Scientist: How does a nanobody grip a surface where amide-rich loops, a strand edge and an acidic helix meet, when water already satisfies their polar groups? The target is a dinitrogenase iron-molybdenum cofactor biosynthesis domain-containing protein from Bacillota.

Target sequence: MNIAVAADGQNLNSEVSEQFNSCNYLLIVNMNNSNIIAIKNGDDLSEEKLANEVINYDCEAIITGKLNSTAFEILTAACVTRYFGVGYSVETALNLMEQQLLKYIKNPEGTDKCEGHHHKH

Starting nanobody: QVQLQQSGGGLVQAGGSLRLSCAASGRTSDINGVGWFRQAPGKEREFVGGIAFLRNRKTYADSVRGRFTISRDDAKATVYLQMNSLKPEDTAVYYCATNTGLIYSLSESDMDIWGQGTQVTVSS

Modelled complex:
């Protein structure tokens, strides 16, 4: 089971990023073996490409801050559960997600015509 | 930067015990786990066991399962390898390793920071 985390650093002590599109790293965490892949958010990555990485790694969920409508729509269409994790370290946010204590991200812009899907796990 | 300093090891009779230490210094928040590897003379280096700090997941090679135990002292940034019921075939140089790069796993190929190595010799 892979979980994506938009983060300001590449390790478990890093903070969840306040905004998905401006995170420093997208972390792909395998919850079964604890492997981590850190994808650097460089100048050549668009919000679309970053959201597609979440899908490319078969992530069931993402933990992040604010999602703009483009990323929200891409992730919702792929049935990726979206959790709001601002204020926590990567490790703490992952623990809270497993305990079902993180809130879901609603449509943050209110500019698209559908709300998308929410999946409870 | 992260540095790993090893201690422990030595000569022990078969059936005996040893504890190896792997102390991290420097930017210790940059590591997400520690792996233990060993290399006997004339053989390739092999995985012994490791700990991922996420959920404190411990993994052991089949050859040492039930005899070796990994533990962690977070306050000292130190990981230990407790080796019990030692056999002559456990004789090797033991290394601890970690990674600070973009990929973290317990795989040897992902390790970029290595301790200096500690000789363990088990006499029959």
């Amino acid at each position: 089971m892979n979980i994506a985390v938009a983060a300001d650093g590449q390790n478990l002590n890093s903070e969840v990023s306040e905004q998905f599109n401006s995170c420093n790293y997208l972390l792909i965490v395998n919850m079964n073996n604890s492997n981590i892949i850190a994808i650097k958010n460089g100048d050549d990555l668009s919000e679309e490409k970053l959201a597609n990485e979440v899908i490319n790694y078969d992530c069931e969920a993402i933990i992040t801050g604010k999602l703009n409508s483009t990323a929200f729509e891409i992730l919702t269409a792929a049935c990726v559960t979206r959790y709001f994790g601002v204020g926590y370290s990567v490790e703490t946010a992952l623990n809270l997600m497993e305990q079902q204590l993180l809130k879901y991200i609603k449509n943050p812009e209110g500019t698209d015509k559908c709300e998308g899907h929410h999946h409870k796990h | 930067q992260v540095q790993l300093q090893q201690s422990g090891g030595g000569l022990v009779q078969a059936g005996g015990s040893l504890r190896l230490s792997c102390a991290a210094s420097g930017r210790t928040s940059d590591i997400n786990g520690v792996g233990w590897f060993r290399q006997a003379p004339g053989k390739e280096r092999e995985f012994v066991g490791g700990i991922a700090f996420l959920r404190n997941r411990k993994t052991y090679a089949d050859s040492v399962r039930g005899r070796f135990t990994i533990s962690r002292d977070d306050a000292k940034a130190t990981v230990y390898l407790q080796m019990n019921s030692l056999k002559p075939e456990d004789t090797a140089v033991y290394y601890c390793a970690t990674n600070t790069g973009l990929i973290y796993s317990l795989s040897e190929s992902d390790m970029d920071i290595w301790g200096q190595g500690t000789q363990v010799t088990v006499s029959s």

Colleague: It has to replace that water with well-placed hydrogen bonds and close-fitting side chains. Every structure and binding effect here is computed, not measured. Numbering runs sequentially along each chain, with no antibody scheme. Edits are always in the binder, and the template is the best design so far, initially the starting nanobody.

Scientist: What is the net effect of L54I+T100D on binding?

Colleague: A predicted loss. The edits move a side-chain branch in CDR2 and add an acid to CDR3. Neither this design nor the start settles into a reliable pose, so contacts cannot explain the difference.

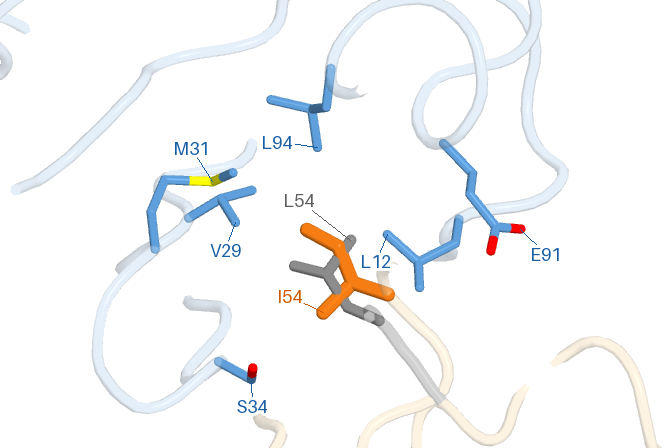
L54I near target L12, S34 and L94, with the old side chain gray, the new one orange and target residues blue. Dashes in these pictures mark polar contacts in a single prediction; the text counts only contacts that most of the models share.

Scientist: Does S29L+S105D hurt or help?

Colleague: It helps in the prediction and becomes the template. A credible pose appears, with L29 in CDR1 grazing target N11 and N13, and D105 in CDR3 resting against target N35. Leucine offers more surface to bury than serine, but this pair cannot tell us which edit matters.

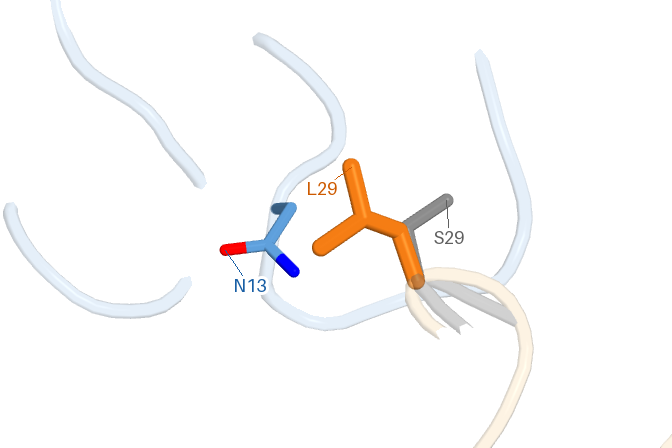
S29L beside target N13.

Scientist: With L29S+Y104H, is binding increased, decreased or unchanged?

Colleague: Greatly decreased, as modelled. In the template, L29 brushes the target's asparagine loop, and Y104 in CDR3 hydrogen-bonds to target I36, backbone to backbone. With both replaced, the pose becomes uncertain, and either edit could be responsible.

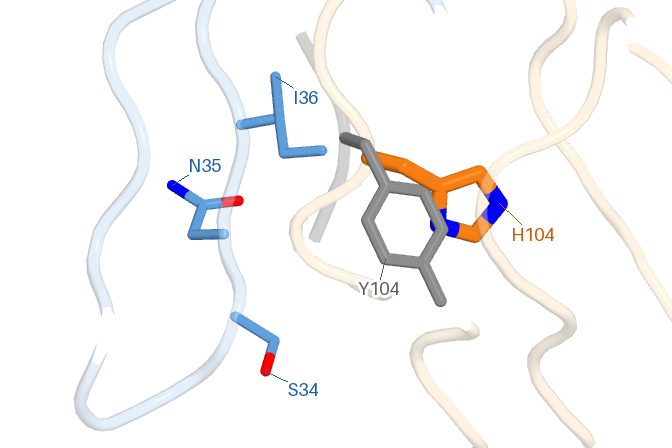
Y104H beside target S34, N35 and I36.

Scientist: How would you rate L29S+I103R for affinity?

Colleague: Probably negative, though the prediction leaves some doubt. I103 in CDR3 lies against target I37, a natural hydrophobic pairing. This design makes that position charged, gives up leucine's light touch on target N11 and N13, and has no dependable pose.

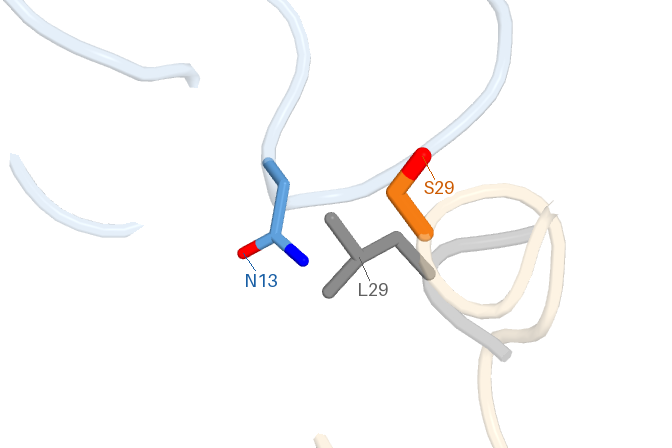
L29S beside target N13.

Scientist: What does R55Y+R57T do to binding overall?

Colleague: It brings a large predicted loss, and the pose dissolves. In CDR2, R55 forms a salt bridge with target E98 and a hydrogen bond to the backbone of target M31. R57 bonds to the backbone of target N32 and lies along target N32 and N33. Tyrosine lacks the charge and threonine the reach, which plausibly explains the loss, though their shares are unknown.

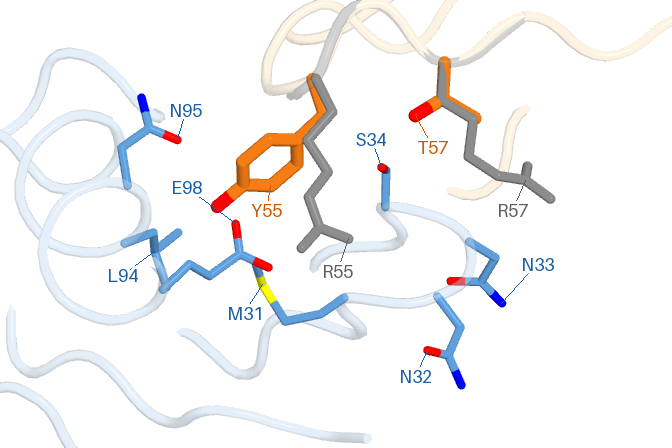
R55Y+R57T laid onto the earlier design's pose, near target M31, N32, N33 and E98.

Scientist: Is L29H+G101Q a help or a hindrance?

Colleague: A hindrance, by the prediction, with no clear placement on the target. Histidine puts a polar ring where leucine skims target N11 and N13. G101 in CDR3 hydrogen-bonds through its backbone to target Q10, and adding a side chain might crowd or reshape that loop.

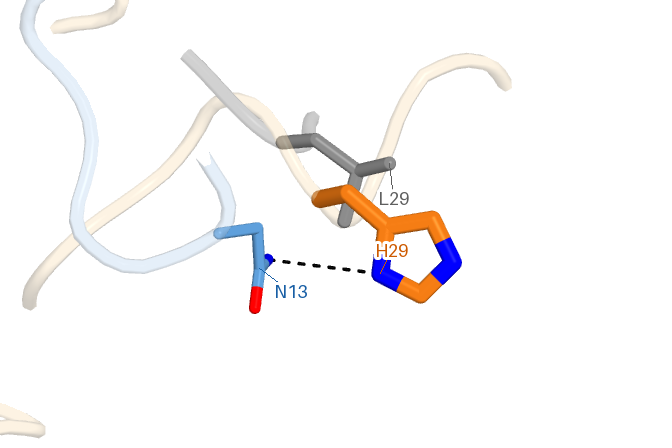
L29H beside target N13.

Scientist: How would you classify binding with Y104H alone?

Colleague: As sharply decreased in the model, which no longer places the binder reliably. Y104's bond to target I36 uses backbone atoms that histidine also has, so that contact does not explain the result. Perhaps the ring influences how this version of CDR3 sits.

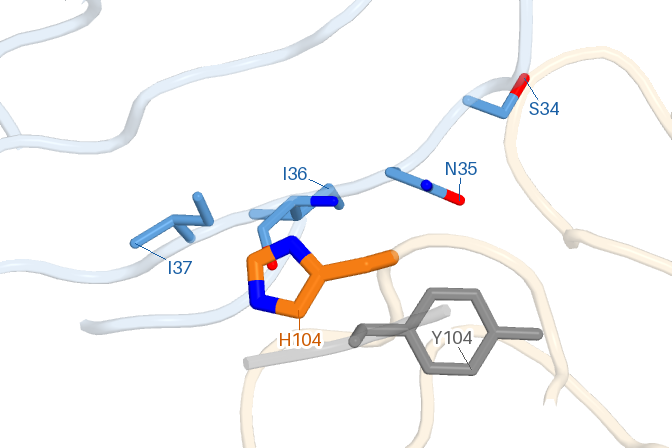
Y104H laid onto the earlier design's pose, along target S34 through I37.

Scientist: Is I103R alone positive, negative or null?

Colleague: Negative for predicted affinity, most likely. Isoleucine's contact with target I37 gives way to an unresolved pose. In this template, a long, charged side chain seems a poor substitute.

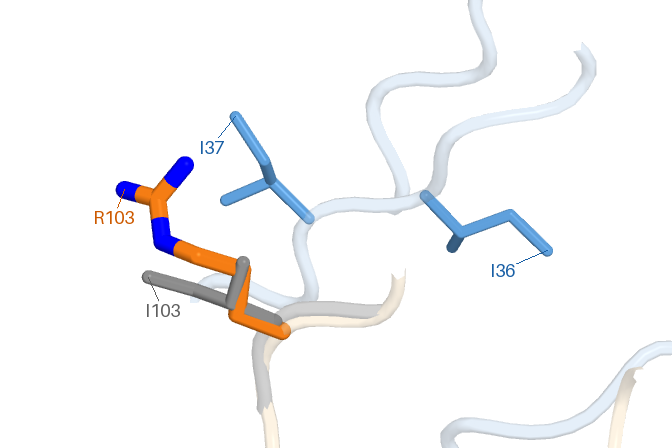
I103R beside target I36 and I37.

Scientist: Is there a net gain or loss from D105S?

Colleague: Essentially no net effect is predicted, so the template keeps D105. Aspartate rests against target N35, whereas serine only just reaches it. That contact appears to be worth little, which suggests that S29L supplies the earlier gain.

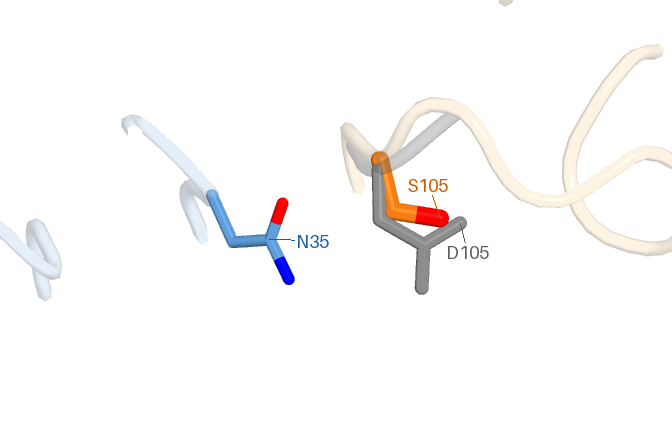
D105S beside target N35.

Scientist: Does combining them as I103R+D105S help or hurt?

Colleague: It helps predicted binding, and this is the new template. R103 only skims target I36 and I37, S105 has less contact than aspartate with target N35, and the binder's N32 in CDR1 gains contact with target L12. Neither edit helps alone, so their effects depend on each other. Perhaps arginine and a nearby aspartate favor a different loop shape, but the contacts don't establish that.

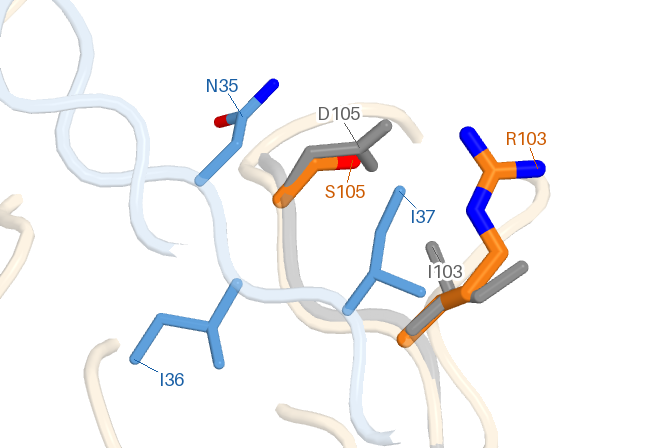
I103R+D105S along target N35, I36 and I37.

Scientist: Does the binder's N32Y raise binding, lower it or leave it unchanged?

Colleague: It lowers computed binding. Asparagine sits against target L12 and I36. Tyrosine keeps those contacts, extends to target Q10 and N11, and hydrogen-bonds to the Q10 backbone, while G101 loses its bond to Q10. The larger ring may disturb its neighbors, so touching more of the target is no guarantee of improvement.

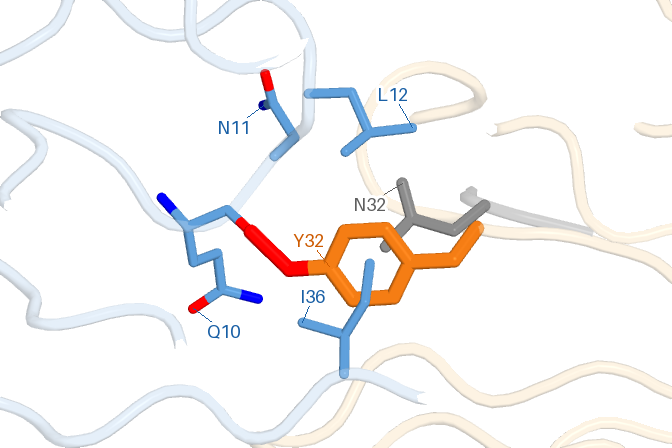
Binder N32Y among target Q10, N11, L12 and I36.

Scientist: What is your rating for N32V+L102D?

Colleague: Strongly negative in the prediction, with no trustworthy pose. L102 in CDR3 nestles against target Y25 and A38 and pairs its backbone with A38. Aspartate would put a charge against that largely nonpolar patch. Valine meanwhile removes the binder's amide beside target L12 and I36, so the cause may be shared.

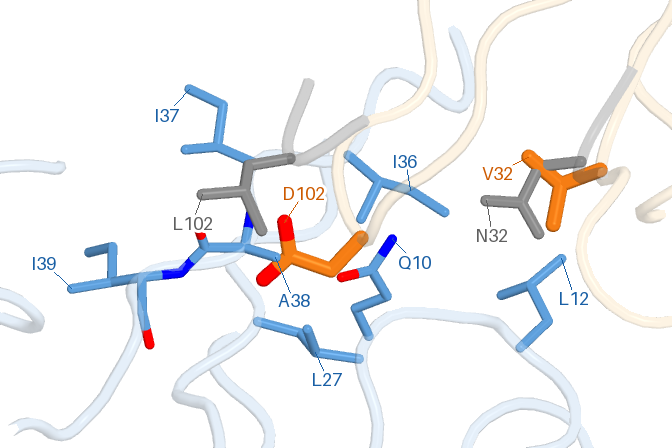
N32V+L102D laid onto the earlier design's pose, near target L12, I36 and A38.

Scientist: Where does Y104D leave binding on balance?

Colleague: At a large predicted loss, without a settled pose. Position 104 again supplies the backbone bond to target I36. Aspartate is costly to strip of water and tends to disfavor extended strands, either of which could undermine that pairing.

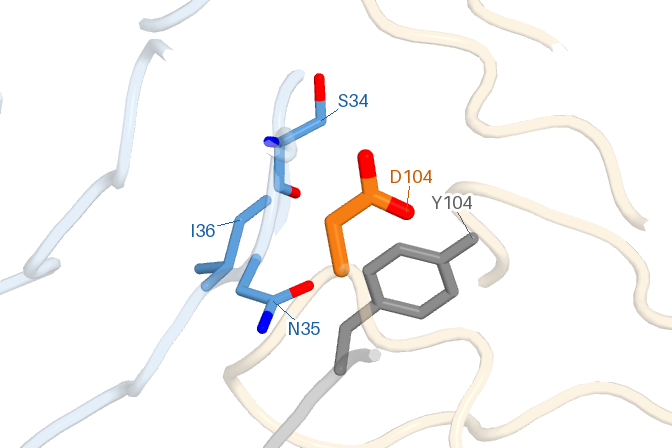
Y104D laid onto the earlier design's pose, beside target S34, N35 and I36.

Scientist: Would L29F+L102A hurt or help?

Colleague: It is expected to hurt, though the pose survives. F29 keeps what L29 has in this template, a backbone hydrogen bond and close contact with target N13. A102 keeps the backbone pairing with target A38 but loses leucine's fit against Y25 and A38, and G101's bond to target Q10 disappears. The shortened side chain is the likelier cause, although it is not tested alone.

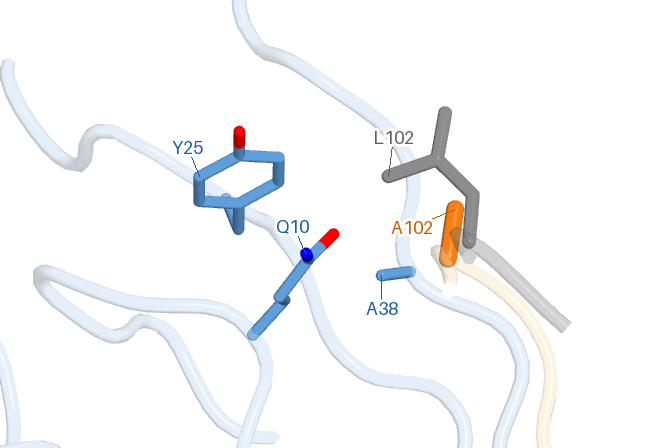
L102A near target Q10, Y25 and A38.

Scientist: Is binding up, down or unchanged with N32I+L102I?

Colleague: Far down, as computed, and the placement becomes unreliable. Both new side chains branch next to the backbone. That shape might fit badly where the binder's N32 meets target L12 and I36, or where L102 meets target Y25 and A38. Hydrophobicity alone does not seem to suffice for this pair.

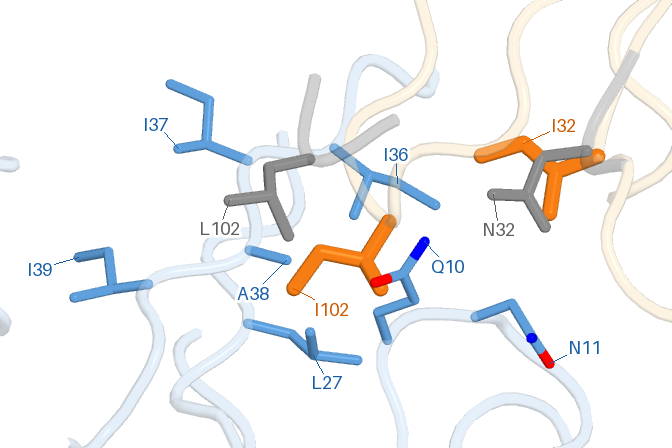
N32I+L102I laid onto the earlier design's pose, near target Q10, I36 and A38.

Scientist: How does Y104H rate on the current template?

Colleague: Strongly positive for predicted affinity, and it is carried forward. H104 keeps the backbone bond to target I36, now also fits against that residue, and hydrogen-bonds to target Q10. The binder's N32 trades its snug contact with target L12 for one with N11 and bonds to the Q10 backbone, while G101 lets go of Q10. The same edit is heavily penalized alongside I103 and D105, so R103 and S105 apparently let the loop put histidine to use.

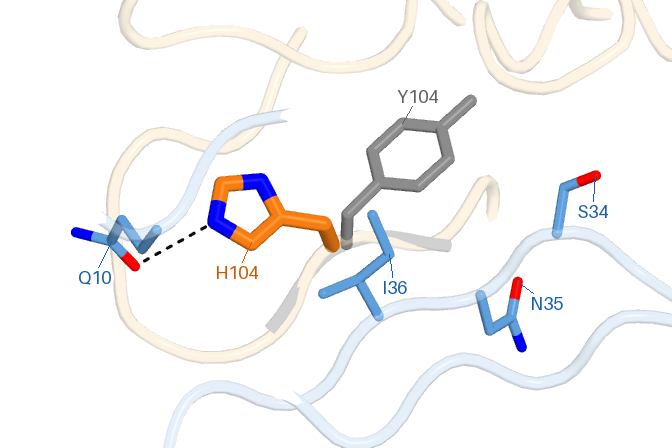
Y104H beside target Q10, S34, N35 and I36.

Scientist: Which design is best overall?

Colleague: That one, which is S29L+I103R+Y104H relative to the start. It is predicted to bind far better, with moderate confidence in the interface.

Final nanobody: QVQLQQSGGGLVQAGGSLRLSCAASGRTLDINGVGWFRQAPGKEREFVGGIAFLRNRKTYADSVRGRFTISRDDAKATVYLQMNSLKPEDTAVYYCATNTGLRHSLSESDMDIWGQGTQVTVSS

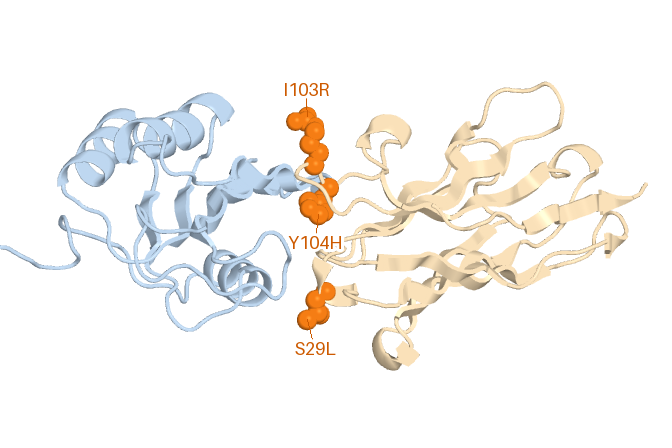
The whole final complex, with the target pale blue, the binder pale orange and side chains that differ from the start as orange spheres.

Scientist: So what does this target want from a binder?

Colleague: The predictions favor a CDR3 that pairs with the target's strand, through the backbones of L102 with target A38 and H104 with target I36. They favor leucine at 102, and histidine at 104 reaching target Q10, provided R103 and S105 accompany it.

In CDR2, they favor long, positive side chains, with R55 meeting target E98 and the M31 backbone, and R57 the backbone of target N32. L54 supplies a hydrophobic contact with target L12 and L94 and a backbone bond to target S34. In CDR1, they favor leucine at 29 by target N11, and a compact amide at 32 bonding to the backbones of target Q10 and L12.

They argue against aspartate at 104, tyrosine at 32 and replacing both CDR2 arginines. Changing L102 also looks risky, though that evidence comes only from paired edits. Positions 103 to 105 are best judged together, since a side chain disfavored beside one set of neighbors can be favored beside another.